Biochemist: How does the starting design, an 83-residue minibinder, sit on its target, a chorismate mutase from Rhizobiaceae?

Target: MQKTAAECTTMADIRVEIDRIDHALMTLFAERWGYIERAAEIKRPLNLKADIPVRVTEVKQNARRNAIDLRLDPDFYEDLWARLVESAIAHERKLLGEDDAEI

Starting design: SLEQQKQWIDYIKLMINNGKEALKKKDLSKKDRKIVKNSVADLEIMLPFYINMYKLDKAGGGGHEKETKAKVAAALAAHHHHQ

Folding the sequences together gives this model.
């Protein structure tokens, strides 16, 4: 049975709940990755690039706003999402063949 | 911001144009042709809502983003239901 933070009385309790949450977060990142790959499939016949600057700006702003609303550090989470977006763009470039276009 | 809204409008227009050009090609696969046709249809539904938001916010209204996104989602859902 899951314990709330207030119900945790030992470090073993804390470790169990954090490990559960970290796995749930990774599960969501895996789902997000599936959408990134599907986006590349949709982009290809539309002749669109992996990097969409207006969307990148929007995603980072959303992360900042969400962090503020949830009382988390907005600078940290905006930077974290910038890193996630960089990884997504690199993967989409690979799938779209953009890395090989310069050869 | 109004600049970001304009950039988004311009990008939607680019996607529509790219999609229409892709549909002219005879060697486009059946799967890809369906993706492009559906994408253009959705984008053509979305575009006037974002143009209207830009006009309202420029006129001094501001704060129309959430309402506009909700209207876009509803319009797309209605379109997909009737197909």
């Amino acid at each position: 049975m899951q314990k709330t933070a207030a119900e945790c009385t030992t470090m073993a309790d804390i470790r169990v709940e954090i490990d559960r949450i970290d796995h749930a977060l990774m599960t969501l990142f895996a789902e997000r990755w599936g959408y990134i790959e599907r986006a590349a499939e949709i982009k290809r016949p539309l002749n669109l690039k992996a990097d969409i600057p207006v969307r990148v700006t929007e995603v980072k702003q959303n992360a900042r706003r969400n962090a503020i609303d949830l009382r988390l550090d907005p600078d940290f989470y905006e930077d974290l999402w910038a890193r996630l977006v960089e990884s997504a763009i690199a993967h989409e470039r690979k799938l779209l063949g953009e890395d090989d276009a310069e050869i | 911001s109004l600049e970001q809204q304009k950039q988004w409008i311009d990008y939607i227009k680019l996607m529509i144009n790219n999609g229409k050009e892709a549909l002219k090609k005879k060697d486009l696969s059946k799967k890809d042709r369906k993706i492009v046709k559906n994408s253009v249809a959705d984008l053509e539904i979305m575009l006037p809502f974002y143009i209207n938001m830009y006009k309202l916010d420029k006129a001094g209204g501001g704060g129309h983003e959430k309402e506009t996104k909700a209207k876009v989602a509803a319009a797309l859902a209605a379109h997909h239901h009737h197909q």

Structural biologist: Every structure and binding effect here is computed, not measured. The binder's helix 1 lies along target L48, I52 and V54, with hydrogen bonds from binder Q4 to target Q61 and from binder N18 to the backbone of target L46 and N47. Helix 2 covers target I42, P45 and L46, while helix 3 approaches target E58.

Biochemist: With that as our template, the best design so far, what does the mutation S39V do?

Structural biologist: It outperforms the start in silico and becomes the template. Both serine and valine rest against target L46 from helix 2, but valine probably offers the leucine a better hydrophobic partner.

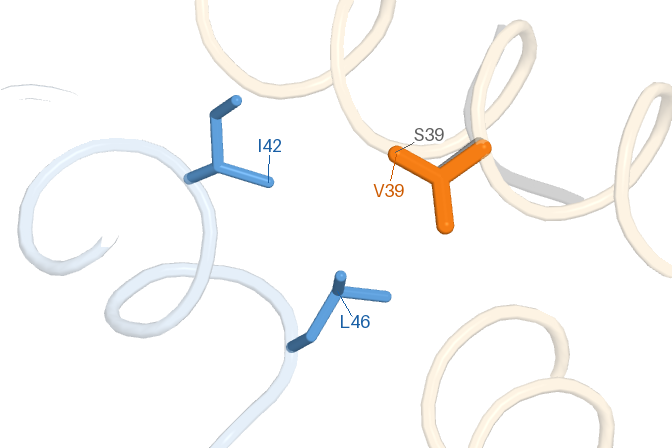
S39V beside target I42 and L46, with the old side chain gray, the new one orange and target residues blue. Here and below, any dashes link polar atoms that lie close in one sampled model; the text counts only contacts that most of the models share.

Biochemist: What about V36R, a turn away?

Structural biologist: That design underperforms badly. V36 nestles against target P45 and L46, and with arginine no reliable binding pose emerges. A long, charged side chain probably cannot fit this nonpolar patch.

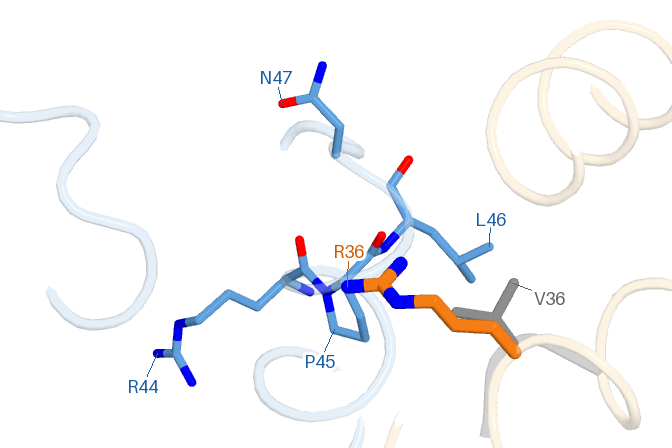
V36R overlaid on the template's pose, with target R44, P45, L46 and N47.

Biochemist: And D32T?

Structural biologist: It underperforms the template. Either residue contacts target P45 from helix 2, but binder N18 loses its hydrogen bond to the target's N47 backbone, which may account for the cost.

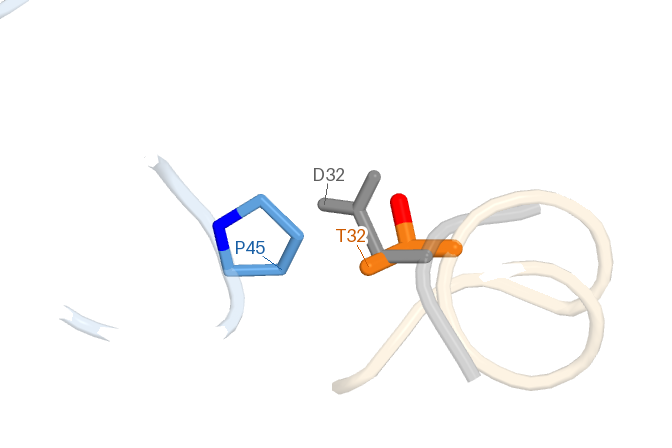
D32T beside target P45.

Biochemist: How does K69A fare, in helix 3?

Structural biologist: It comes out about level, so the template keeps lysine. K69 forms a salt bridge with target E58 in the starting design but only grazes it in this template. Alanine makes no lasting contact, while binder W8 gains a hydrogen bond to that glutamate, possibly compensating.

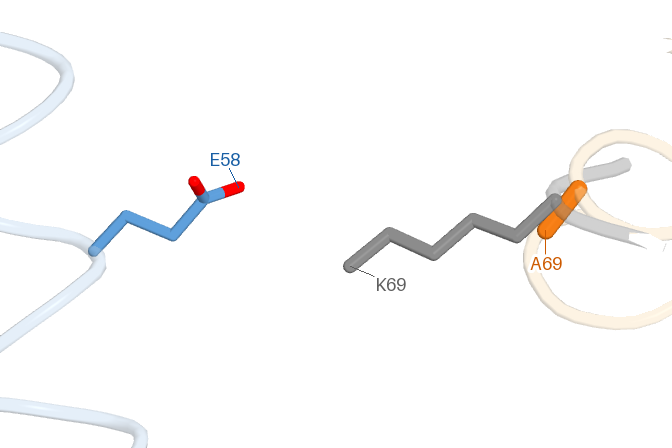
K69A with target E58.

Biochemist: What happens with I35Q in helix 2?

Structural biologist: The design underperforms. Isoleucine leans on target I42, whereas glutamine makes a hydrogen bond to target R38. The polar bond apparently does not repay the lost hydrophobic packing.

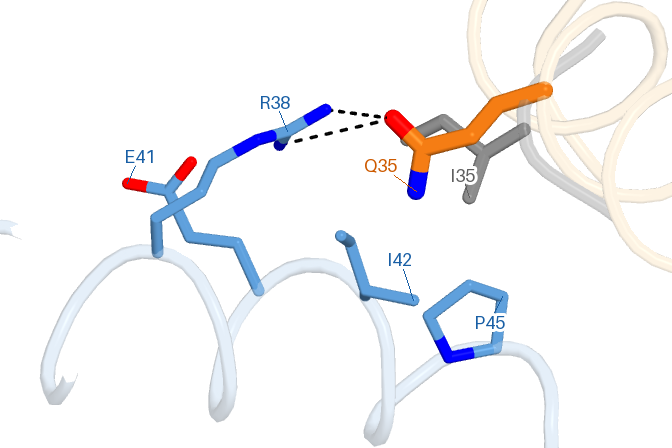
I35Q among target R38, E41, I42 and P45.

Biochemist: And V36L?

Structural biologist: It underperforms by a wide margin. Valine's contacts with target P45 and L46 give way to an uncertain placement of the binder. Since leucine is nonpolar and suffers as arginine does, size or shape is the likelier problem.

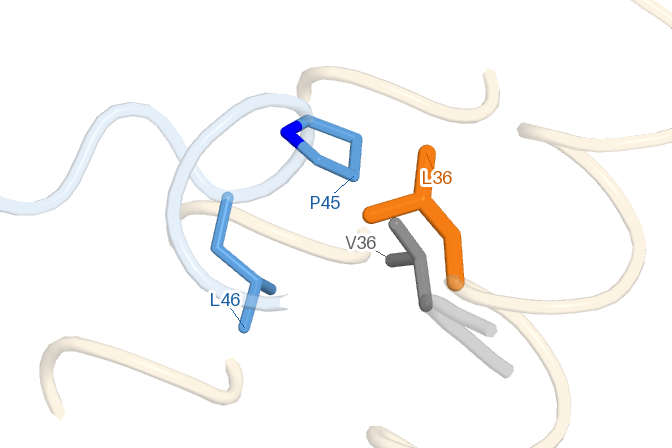
V36L beside target P45 and L46.

Biochemist: What does A22D do in helix 1?

Structural biologist: In silico, it greatly underperforms. Alanine just brushes target P45, and the aspartate design has no dependable pose. There may be too little room or water here for a carboxylate.

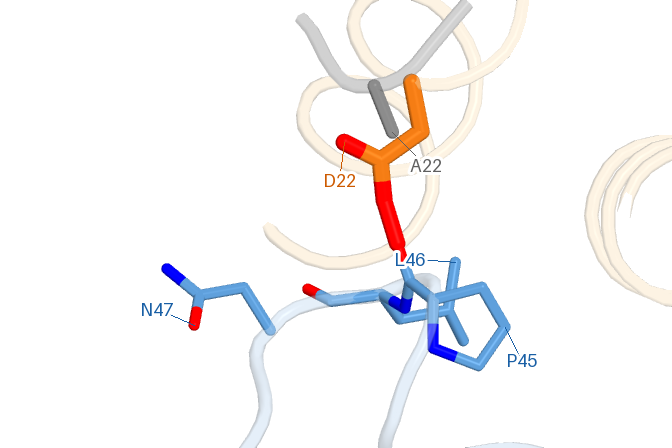
A22D with target P45, L46 and N47.

Biochemist: How about W8N, earlier in that helix?

Structural biologist: This one underperforms the template. Tryptophan spreads across target V54 and R55, while asparagine hardly reaches the valine. Losing the broad ring surface probably explains it.

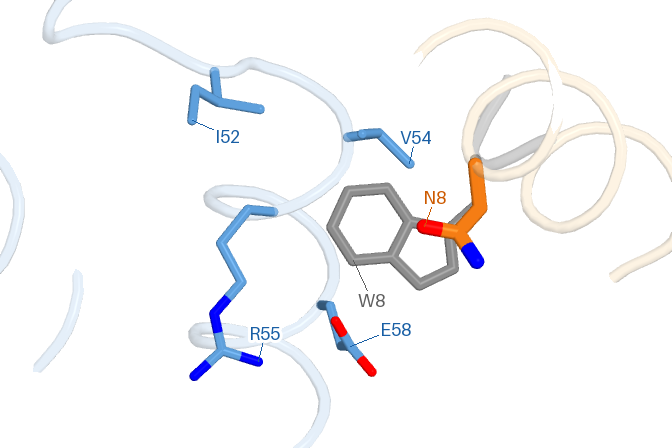
W8N with target I52, V54, R55 and E58.

Biochemist: And G19W?

Structural biologist: It underperforms severely. Glycine in helix 1 lightly touches target L46, and with tryptophan the binder cannot be placed reliably. Having no side chain probably lets the helix approach the target closely.

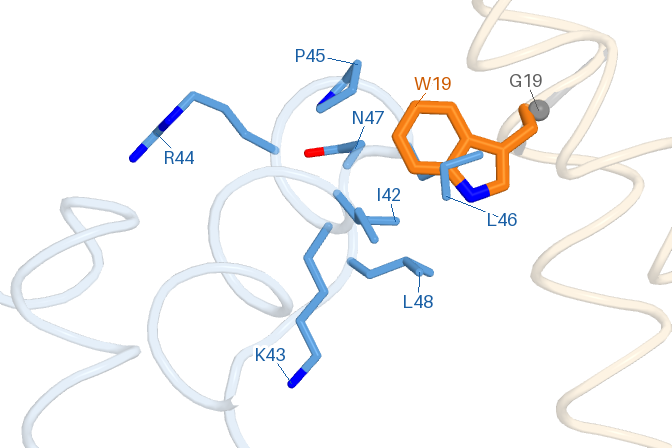
G19W overlaid on the template's pose, with target residues I42 through L48.

Biochemist: What does W8L give?

Structural biologist: A design that underperforms. Leucine only skims target V54 and loses tryptophan's contact with target R55. Together with asparagine, it suggests that this position needs reach and area, which hydrophobicity alone cannot supply.

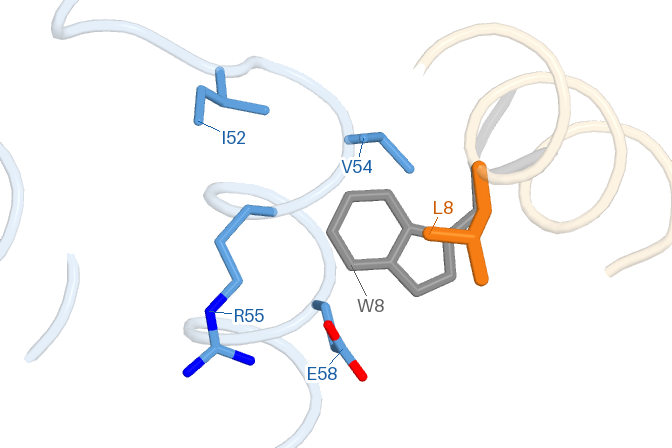
W8L with target I52, V54, R55 and E58.

Biochemist: How does A22V compare?

Structural biologist: It underperforms too. Valine keeps alanine's faint contact with target P45 and adds one with target N47. Binder I35 gains packing against the proline, but binder N18 loses its bond to the target's N47 backbone. As with aspartate, extra bulk may disturb the fit.

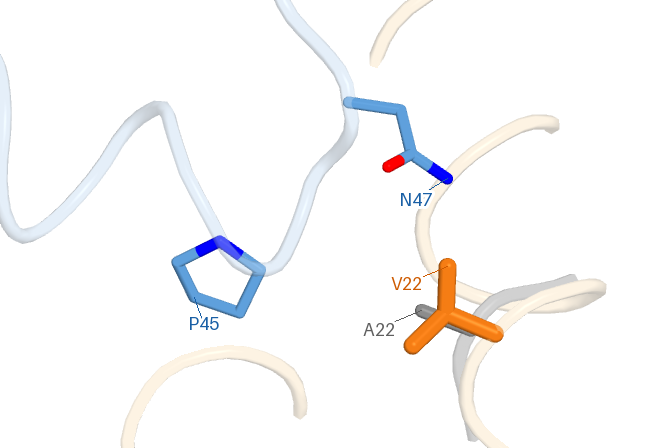
A22V beside target P45 and N47.

Biochemist: What about Q5D?

Structural biologist: It outperforms the template in silico and is carried forward with S39V. Neither residue, near the start of helix 1, touches the target consistently, so the contacts do not explain the gain.

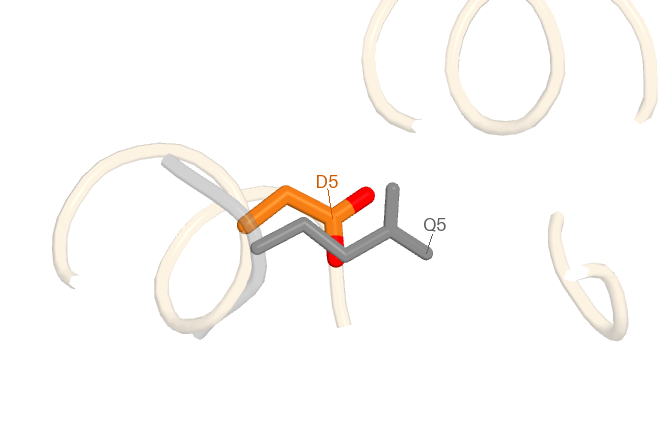
Q5D, with no target residue near enough to be drawn.

Biochemist: And G19E?

Structural biologist: That design heavily underperforms. Glycine's glancing contact with target L46 is replaced by no trustworthy pose at all. Glutamate and tryptophan differ chemically but both add bulk, which points to a lack of space.

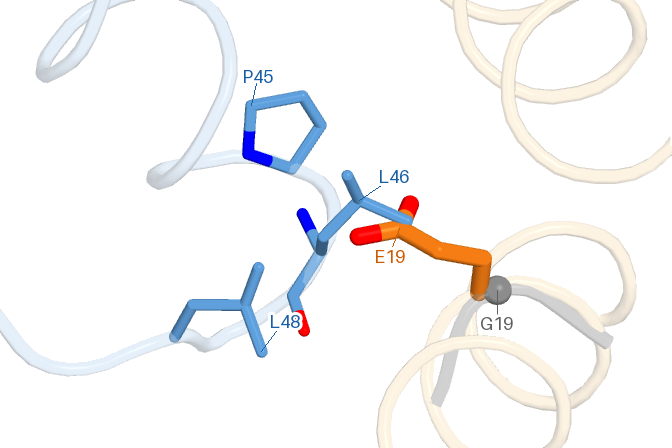
G19E overlaid on the template's pose, with target P45, L46 and L48.

Biochemist: What does L28I do, in the binder's loop?

Structural biologist: It roughly matches the template and is not kept. Leucine grazes target P45 and isoleucine has no persistent contact, so that touch seems to matter little.

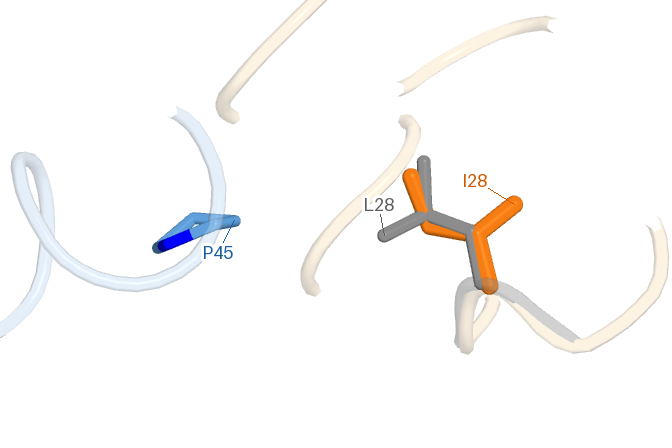
L28I with target P45.

Biochemist: How does Y11R fare?

Structural biologist: It underperforms sharply. Tyrosine in helix 1 lies against target I52, while arginine leaves the binding mode unresolved. An aromatic ring probably suits that hydrophobic surface better than a flexible, charged chain.

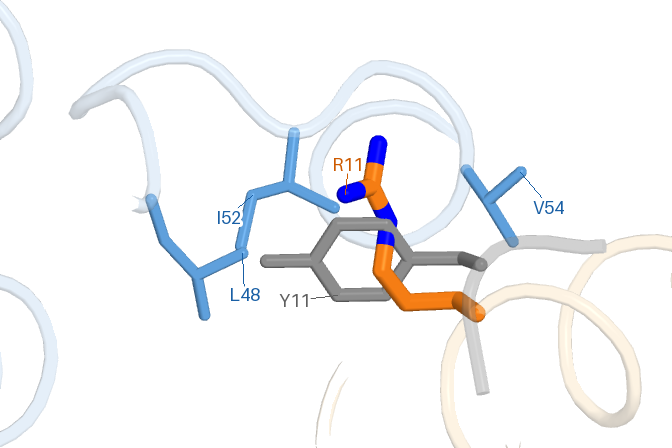
Y11R with target L48, I52 and V54.

Biochemist: And M15V, a turn along?

Structural biologist: The design outperforms the template and replaces it. Methionine contacts target L48, whereas valine meets both target L46 and L48, so its compact branch may fit them better. Binder K31 also comes near the like-charged target R38, without cancelling the predicted gain.

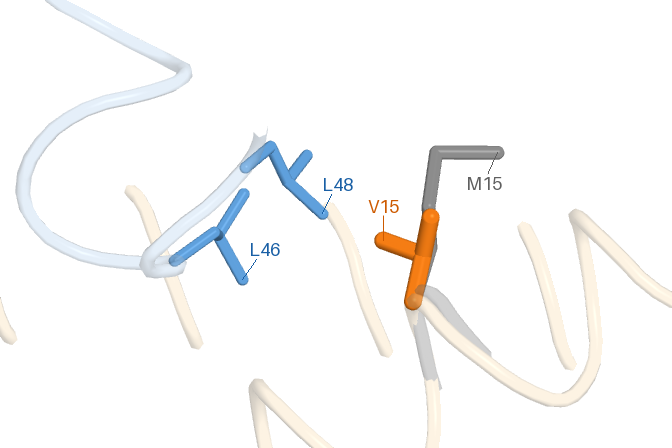
M15V beside target L46 and L48.

Biochemist: What does V15Q do from there?

Structural biologist: It drastically underperforms, so valine stays. Where valine sits against target L46 and L48, glutamine yields no convincing pose. The similarly long methionine is accommodated, so the polar amide is the likely trouble.

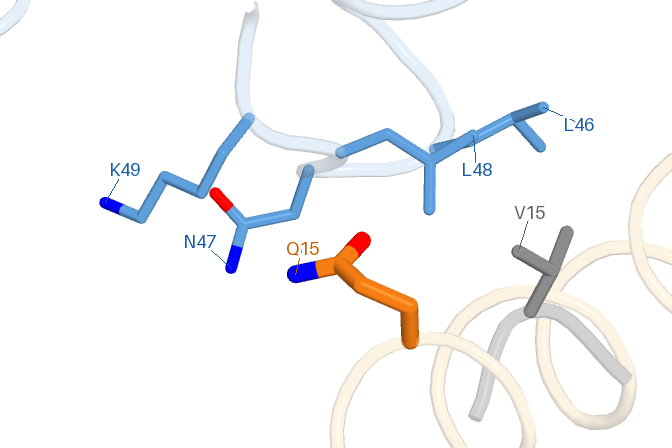
V15Q with target L46, N47, L48 and K49.

Biochemist: Which design is best overall?

Structural biologist: The one carrying Q5D, M15V and S39V. It far outperforms the start in silico, and its interface is predicted with confidence.

Its sequence: SLEQDKQWIDYIKLVINNGKEALKKKDLSKKDRKIVKNVVADLEIMLPFYINMYKLDKAGGGGHEKETKAKVAAALAAHHHHQ

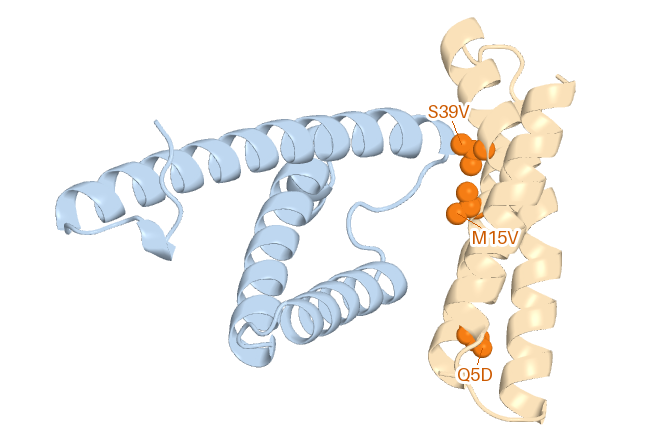
The whole final complex, with the target pale blue, the binder pale orange and the side chains from Q5D, M15V and S39V as orange spheres.

Biochemist: So what does this target want from a binder?

Structural biologist: The predictions favor compact hydrophobic side chains around target P45, L46 and L48, with valine at binder positions 15, 36 and 39, and isoleucine at 35 against target I42. They favor aromatics on helix 1, with W8 over target V54 and R55 and Y11 on target I52. Binder N18's bonds to the target backbone appear worth preserving, though no mutation tests that residue directly. Aspartate is preferred to threonine at binder position 32 and, for unclear reasons, to glutamine at 5, while 28 and 69 tolerate the mutations tried.

On the binder, the predictions argue against enlarging G19, A22 or V36, shrinking W8, or putting charge or an amide into the hydrophobic contacts at 11, 15 and 35.